Side-chain changes in a minibinder against a cyanobacterial MMADHC protein

The target is the methylmalonic aciduria and homocystinuria type D protein (MMADHC) from Cyanophyceae, or possibly one domain of it. The binder is a helical miniprotein of 68 residues. All structures and binding outcomes described here come from computation, not from experiment.

Target sequence: MLFSKVDRLDRIVNRGENMQCTVHTPNAYLCTHQAALLPDWQQPVASVLVVLQPCPISLFDRTTETEVYKDLLRQQFLQFGESIVRLLQRQSHHATRFDPRTGLPIDATAGTLRLHDVAVVRSLLGYDTLDCGGCLTIVHPQWQGAVYPATLLSSAPPVTVERAMQQVENVVLASGR

Starting binder: MPPSRAEFSEQFVRFAAQQVRLFRDDPRSGADRISREELKALARRVLGDAPRRTRRRIRRLLRLLDAI

In silico complex, binder last:
């Protein structure tokens, strides 16, 4: 089937549940610390996929309610990211999700260093952060603190990661009919 | 605008329904795919916060998870 660019349907159908997904080249920190994050990768990180998911409440505070929402959003990222990792690996690229709970890679051997999603967002997207009782949180321009960040790294170039992400989104859209 | 609680619980129901289909159609999972028991635990927690109509759908999902 030919790739369908139904942009008007994407705006309508995906409203309200959409992830904000952006693909970037790695910052200096990721390039410098790759071996400590991903000791078995044979190729350099070439792409950083940042996934931001909105939430009905601010995630600044750690309460029973916010922990439920974080658990759900973590699981949604892990599933979405799994599909992307599978596609990229079939194309002979390194790819891994980083668990937002631990900062460790899920689809690759863990190193000694943990990735901090908030720091990635601050560096690559330039969003403000707040220190809320010893932890950093994102201040999103539209959602404020009601946002859950997650990161996926790949040796694939950005256009390849964007294509894989588009393919996963199209499958989700079709099955939601 | 961020989702309302009602919209978010509907988002959960769609996610969970997809997971049920995956458990039935592809029982082999990666090491970090949500387990059936983790999904049930999450469903029970969302159930407490969900509006009445969404609670019925979550209870149905819990019954389906018990059947597989």
């Amino acid at each position: 089937m030919l790739f369908s660019k139904v942009d008007r349907l994407d705006r309508i159908v995906n409203r309200g549940e959409n992830m904000q997904c952006t693909v970037h080249t790695p910052n200096a920190y990721l390039c410098t610390h790759q071996a400590a994050l991903l000791p078995d990768w044979q190729q350099p990180v070439a792409s950083v996929l940042v996934v931001l998911q909105p939430c009905p409440i601010s995630l600044f505070d750690r309460t029973t309610e916010t922990e439920v929402y974080k658990d759900l959003l973590r699981q949604q990222f892990l599933q979405f990211g799994e599909s992307i990792v599978r596609l990229l690996q079939r194309q002979s690229h390194h790819a891994t999700r980083f668990d937002p709970r631990t900062g460790l890679p899920i689809d690759a051997t863990a190193g000694t260093l943990r990735l901090h999603d908030v720091a990635v967002v601050r560096s690559l997207l330039g969003y403000d952060t707040l220190d809320c009782g010893g932890c950093l949180t994102i201040v999103h321009p539209q959602w404020q603190g009601a946002v859950y960040p997650a990161t996926l790294l790949s040796s694939a170039p950005p256009v390849t990661v964007e294509r894989a992400m588009q393919q996963v989104e199209n499958v989700v859209l079709a099955s939601g009919r | 605008m961020p989702p309302s609680r009602a919209e978010f619980s509907e988002q959960f129901v769609r996610f969970a329904a997809q997971q049920v289909r995956l458990f039935r159609d592809d029982p082999r999972s990666g090491a970090d795919r949500i387990s059936r028991e983790e999904l049930k635990a999450l469903a029970r927690r969302v159930l407490g916060d969900a509006p009445r109509r969404t609670r019925r759908r979550i209870r149905r999902l819990l019954r389906l998870l018990d059947a597989i």

The site centres on a helical stretch of the target from E65 to R86, which mixes hydrophobic residues such as V68, Y69 and L72 with glutamines and charged side chains. Beside it lie the segment from P54 to S58 and the loop residue W143. The binder meets this surface with its N-terminal loop, its first two helices and the loop between them. Each variant is compared with the template, the best design so far, which is initially the starting binder.

The mutation F15S leaves predicted affinity about the same. In the binder's first helix, F15 lies against target L72, Q75, Q76 and Q79. Serine loses much of that coverage but hydrogen bonds to Q76 and, through the backbone, to Q79. The pose also shifts: binder R33 gains a salt bridge to target E82, while binder R45 loses one to D71, among other changes. Gains and losses may cancel, and the template is unchanged.

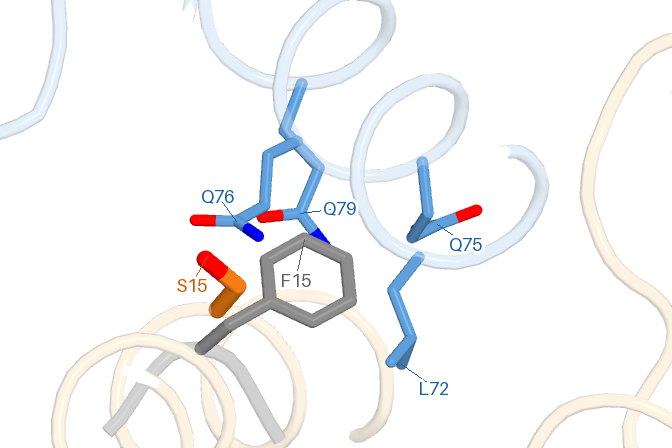
F15S beside target L72, Q75, Q76 and Q79, with the old side chain in gray, the new one in orange and target residues in blue. Dashes in these pictures mark polar contacts in a single prediction; the text follows the consensus of the predictions, so the two can differ.

P2L has no appreciable predicted effect. The proline in the binder's N-terminal loop rests on target W143, and leucine extends this contact to P54 and A146. The added coverage brings no evident benefit, so proline stays.

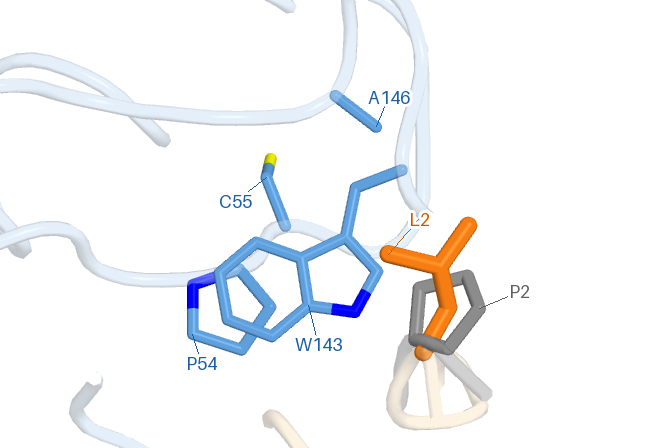
P2L with target P54, C55, W143 and A146.

With I34P, in the loop between the binder's helices, predicted binding is again unchanged. Both residues lie against target Q75, suggesting that either nonpolar shape can serve there. The template keeps isoleucine.

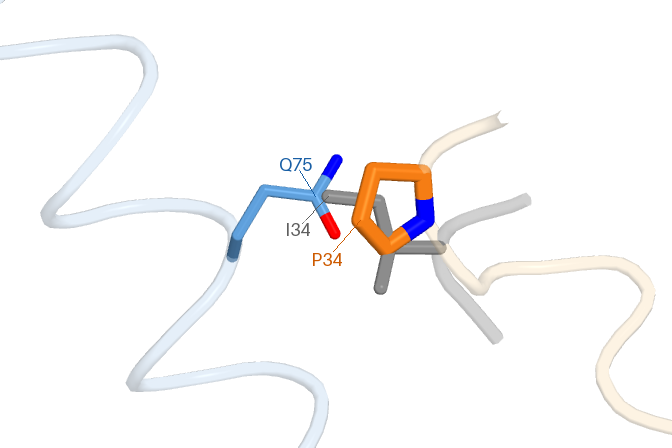
I34P next to target Q75.

S4I is predicted to weaken binding greatly. Binder S4 only grazes target P56, yet the isoleucine variant cannot be placed on the target with confidence. So slight a contact does not explain the loss. A serine just before a helix often caps it, which isoleucine cannot do, but that remains a conjecture. Serine is retained.

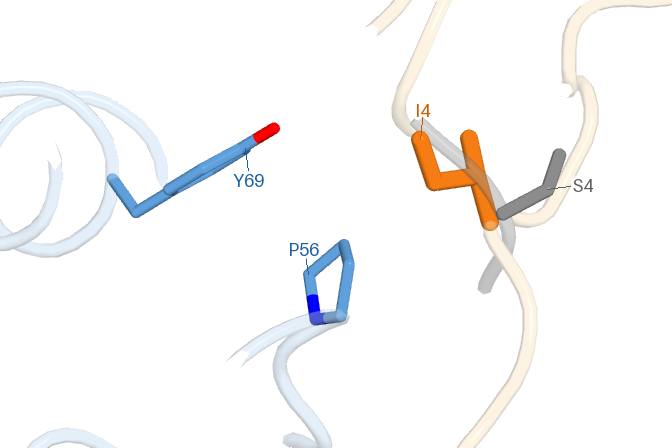
S4I near target P56 and Y69.

For V46F, predicted affinity is much higher. The valine in the binder's second helix hardly reaches target V68, whereas phenylalanine packs against V68, Y69 and L72. The larger ring probably fills space over this hydrophobic patch and shields it from water, outweighing the loss of a hydrogen bond between binder R5 and target Y69. This variant becomes the template.

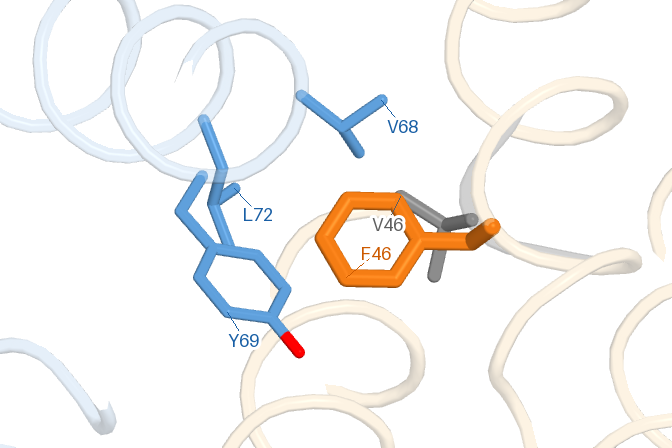
V46F with target V68, Y69 and L72.

The predicted effect of P3E is strongly negative. Binder P3 sits on target P54, C55 and P56, while glutamate makes no lasting contact. A carboxylate is costly to strip of water and probably finds nothing on this largely nonpolar segment to repay the cost. The mutation is discarded.

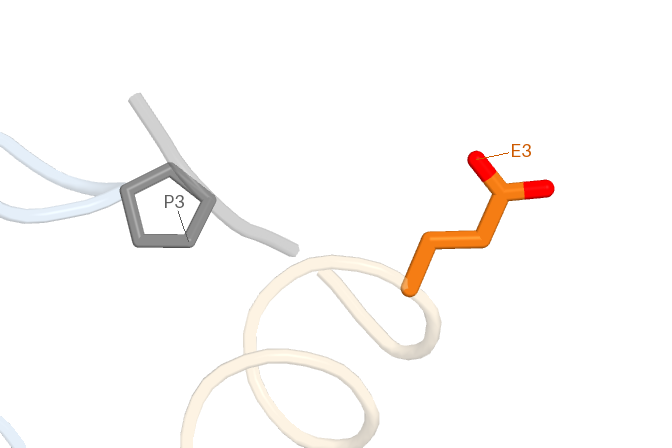
P3E, with the old binder laid onto the new pose and no target residue close enough to be drawn.

Together, R28N and F46A are predicted to weaken binding substantially. Binder position 28 has no stable contact as either residue. Alanine at 46 gives up the packing on target V68, Y69 and L72, and the pose shifts, although binder R5 regains its hydrogen bond to Y69. Removal of the ring is the likelier cause, but this pair cannot separate the two mutations. Neither is kept.

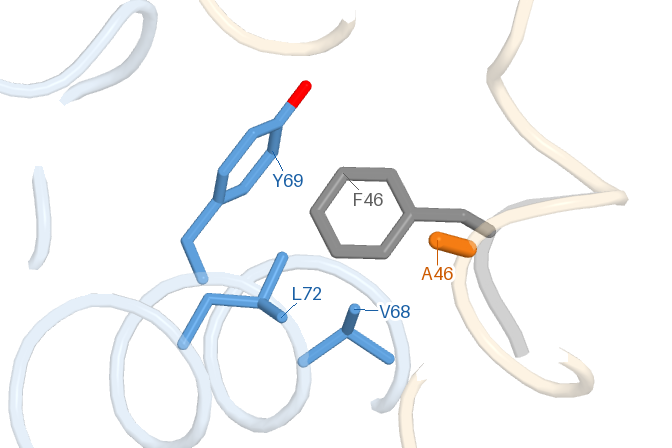
F46A with target V68, Y69 and L72.

M1F makes little difference to predicted affinity. The binder's terminal methionine brushes target W143, and phenylalanine only skims Q142 and W143, while binder R5 picks up a contact with P56. A ring presumably adds little where it remains so exposed, and methionine stays.

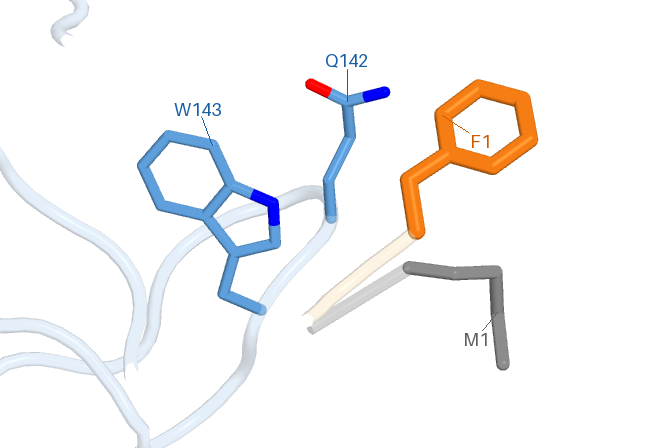
M1F near target Q142 and W143.

Predicted affinity is far lower with Q19L. In the binder's first helix, Q19 hydrogen bonds to target Q79; leucine still touches Q79 but has no polar group to offer. Binder Q18 also loses its hydrogen bond to Q79, and binder Q11 its packing on Q76. New contacts from binder R5 to P56 and F8 to C55 do not compensate. The target amide appears to need polar partners, and Q19 is retained.

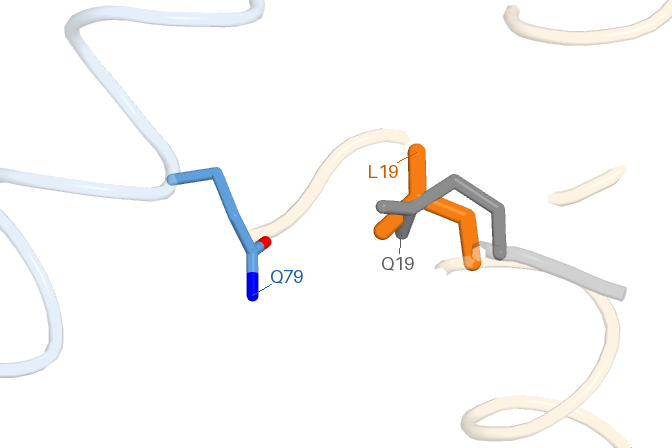
Q19L beside target Q79.

Combining Q11H with L22V has a large negative predicted effect. Binder Q11 packs against target E17 and Q76 and hydrogen bonds to the latter, whereas L22 has no persistent contact. The variant yields no reliable pose, so its contacts cannot be read. Histidine may fail to reproduce the glutamine's geometry, or valine, a poorer helix former, may unsettle the first helix. Neither explanation is isolated, and both mutations are dropped.

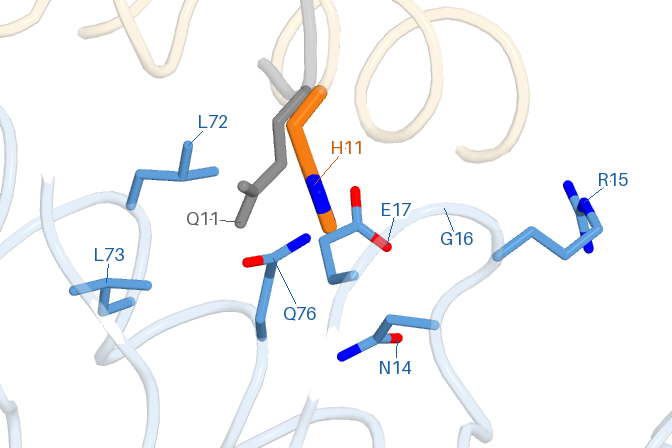
Q11H, with the variant laid onto the earlier design's pose, among target N14, R15, G16, E17, L72, L73 and Q76.

F46L is predicted to weaken binding markedly. Leucine keeps contact with target V68 and Y69 but no longer reaches L72. The hydrogen bond from binder R5 to Y69 returns, and binder R28 comes near the like-charged target R86. Since valine, leucine and, in a paired variant, alanine all fall short of phenylalanine, hydrophobicity alone seems insufficient: the side chain apparently has to span the patch. F46 remains in the template.

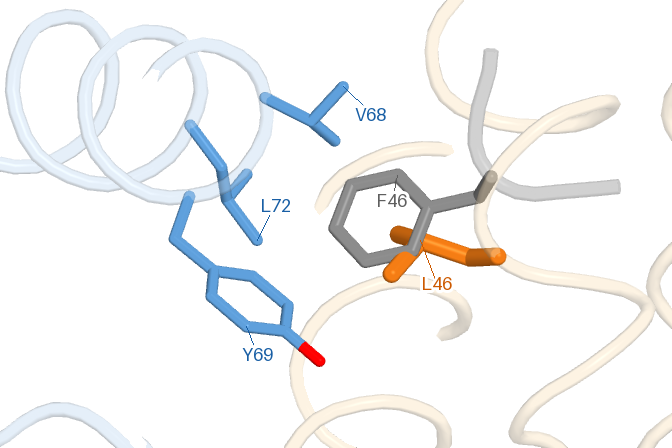
F46L with target V68, Y69 and L72.

The predicted effect of D26E is neutral. Neither acid at this binder loop position holds a contact with the target, so lengthening the side chain has little to act on. The mutation is not adopted.

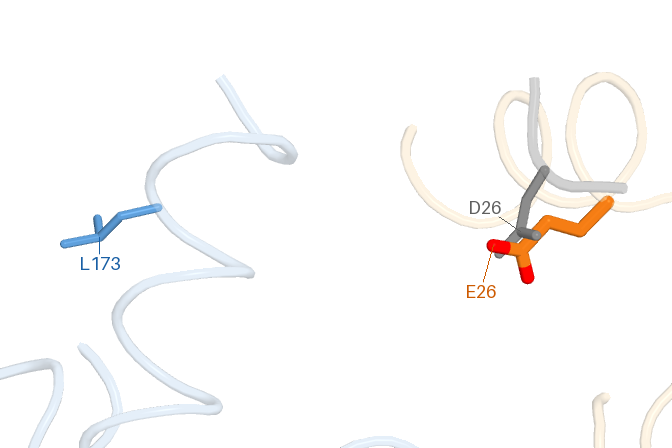
D26E near target L173.

L22R is predicted to strengthen binding. Where leucine in the binder's first helix has no regular partner, arginine hydrogen bonds to target Q79 and forms a salt bridge with E82. Its length and positive charge plausibly extend the interface onto this polar part of the target helix. The variant, carrying F46 and R22, becomes the template.

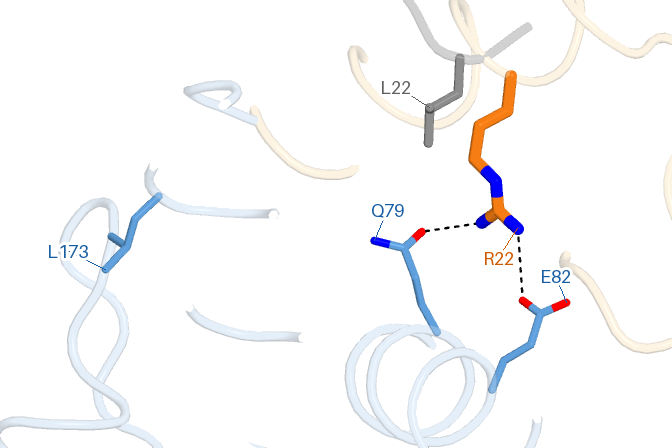
L22R with target Q79, E82 and L173.

When P3I and R45A are introduced together, predicted affinity is higher. Isoleucine covers target P54, C55 and P56, as proline did, while binder P2 gains contacts with P54 and A146, and binder R5 with P56. Alanine at 45 still touches target V68 but forfeits the salt bridge to D71. Binder R22 also loses its hydrogen bond to Q79, and binder L42 its contact with L72. A closer fit of the N-terminal loop may outweigh these losses, though the gain cannot be assigned to either mutation alone. Both enter the template.

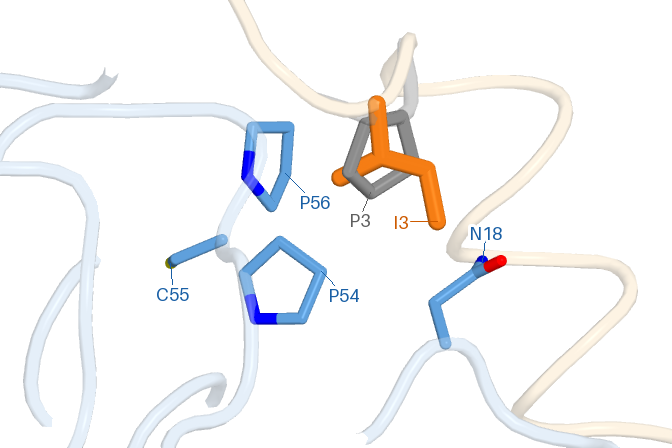
P3I with target N18, P54, C55 and P56.

M1P neither raises nor lowers predicted affinity appreciably. Binder M1 now rests on target I57, and proline touches P56 instead. This seems an even exchange at a tolerant chain end, and the template stands.

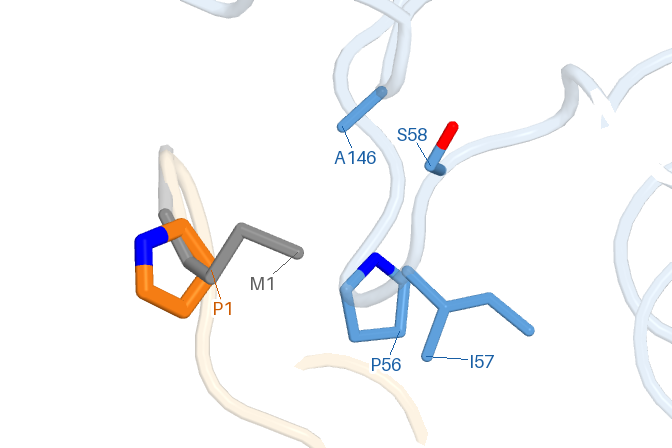
M1P near target P56, I57, S58 and A146.

The best design overall therefore carries P3I, L22R, R45A and V46F. Its predicted affinity is much higher than that of the starting binder, and its interface is modelled with confidence.

Final binder: MPISRAEFSEQFVRFAAQQVRRFRDDPRSGADRISREELKALARAFLGDAPRRTRRRIRRLLRLLDAI

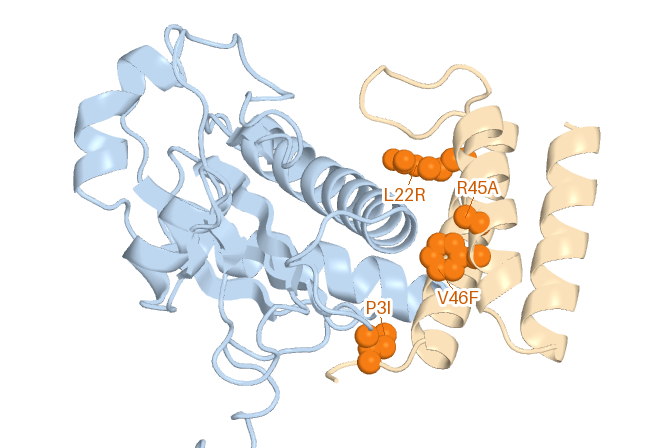
The final complex, with the target in pale blue, the binder in pale orange and side chains that differ from the start as orange spheres.

The predictions favor a binder that covers two nonpolar areas of this target. The patch formed by target V68, Y69 and L72 is best served by phenylalanine at binder position 46, alongside F8 and F12, which also pack on L72 but are never varied. Target P54, C55 and P56 suit a nonpolar residue at binder position 3, either proline or isoleucine. Further along the target helix, the preference turns polar: glutamine at binder position 19 to hydrogen bond with Q79, and arginine at 22 to pair with E82. Binder Q11, facing target Q76, is prudently kept, although its only replacement comes in a pair.

The changes to avoid, on the same computed evidence, are a smaller aliphatic side chain at binder position 46, an acid at 3, leucine at 19 and isoleucine at 4. Binder positions 1, 2, 15, 26 and 34 accept the substitutions tried without predicted gain, and the salt bridge from binder position 45 to target D71 appears dispensable, at least alongside I3.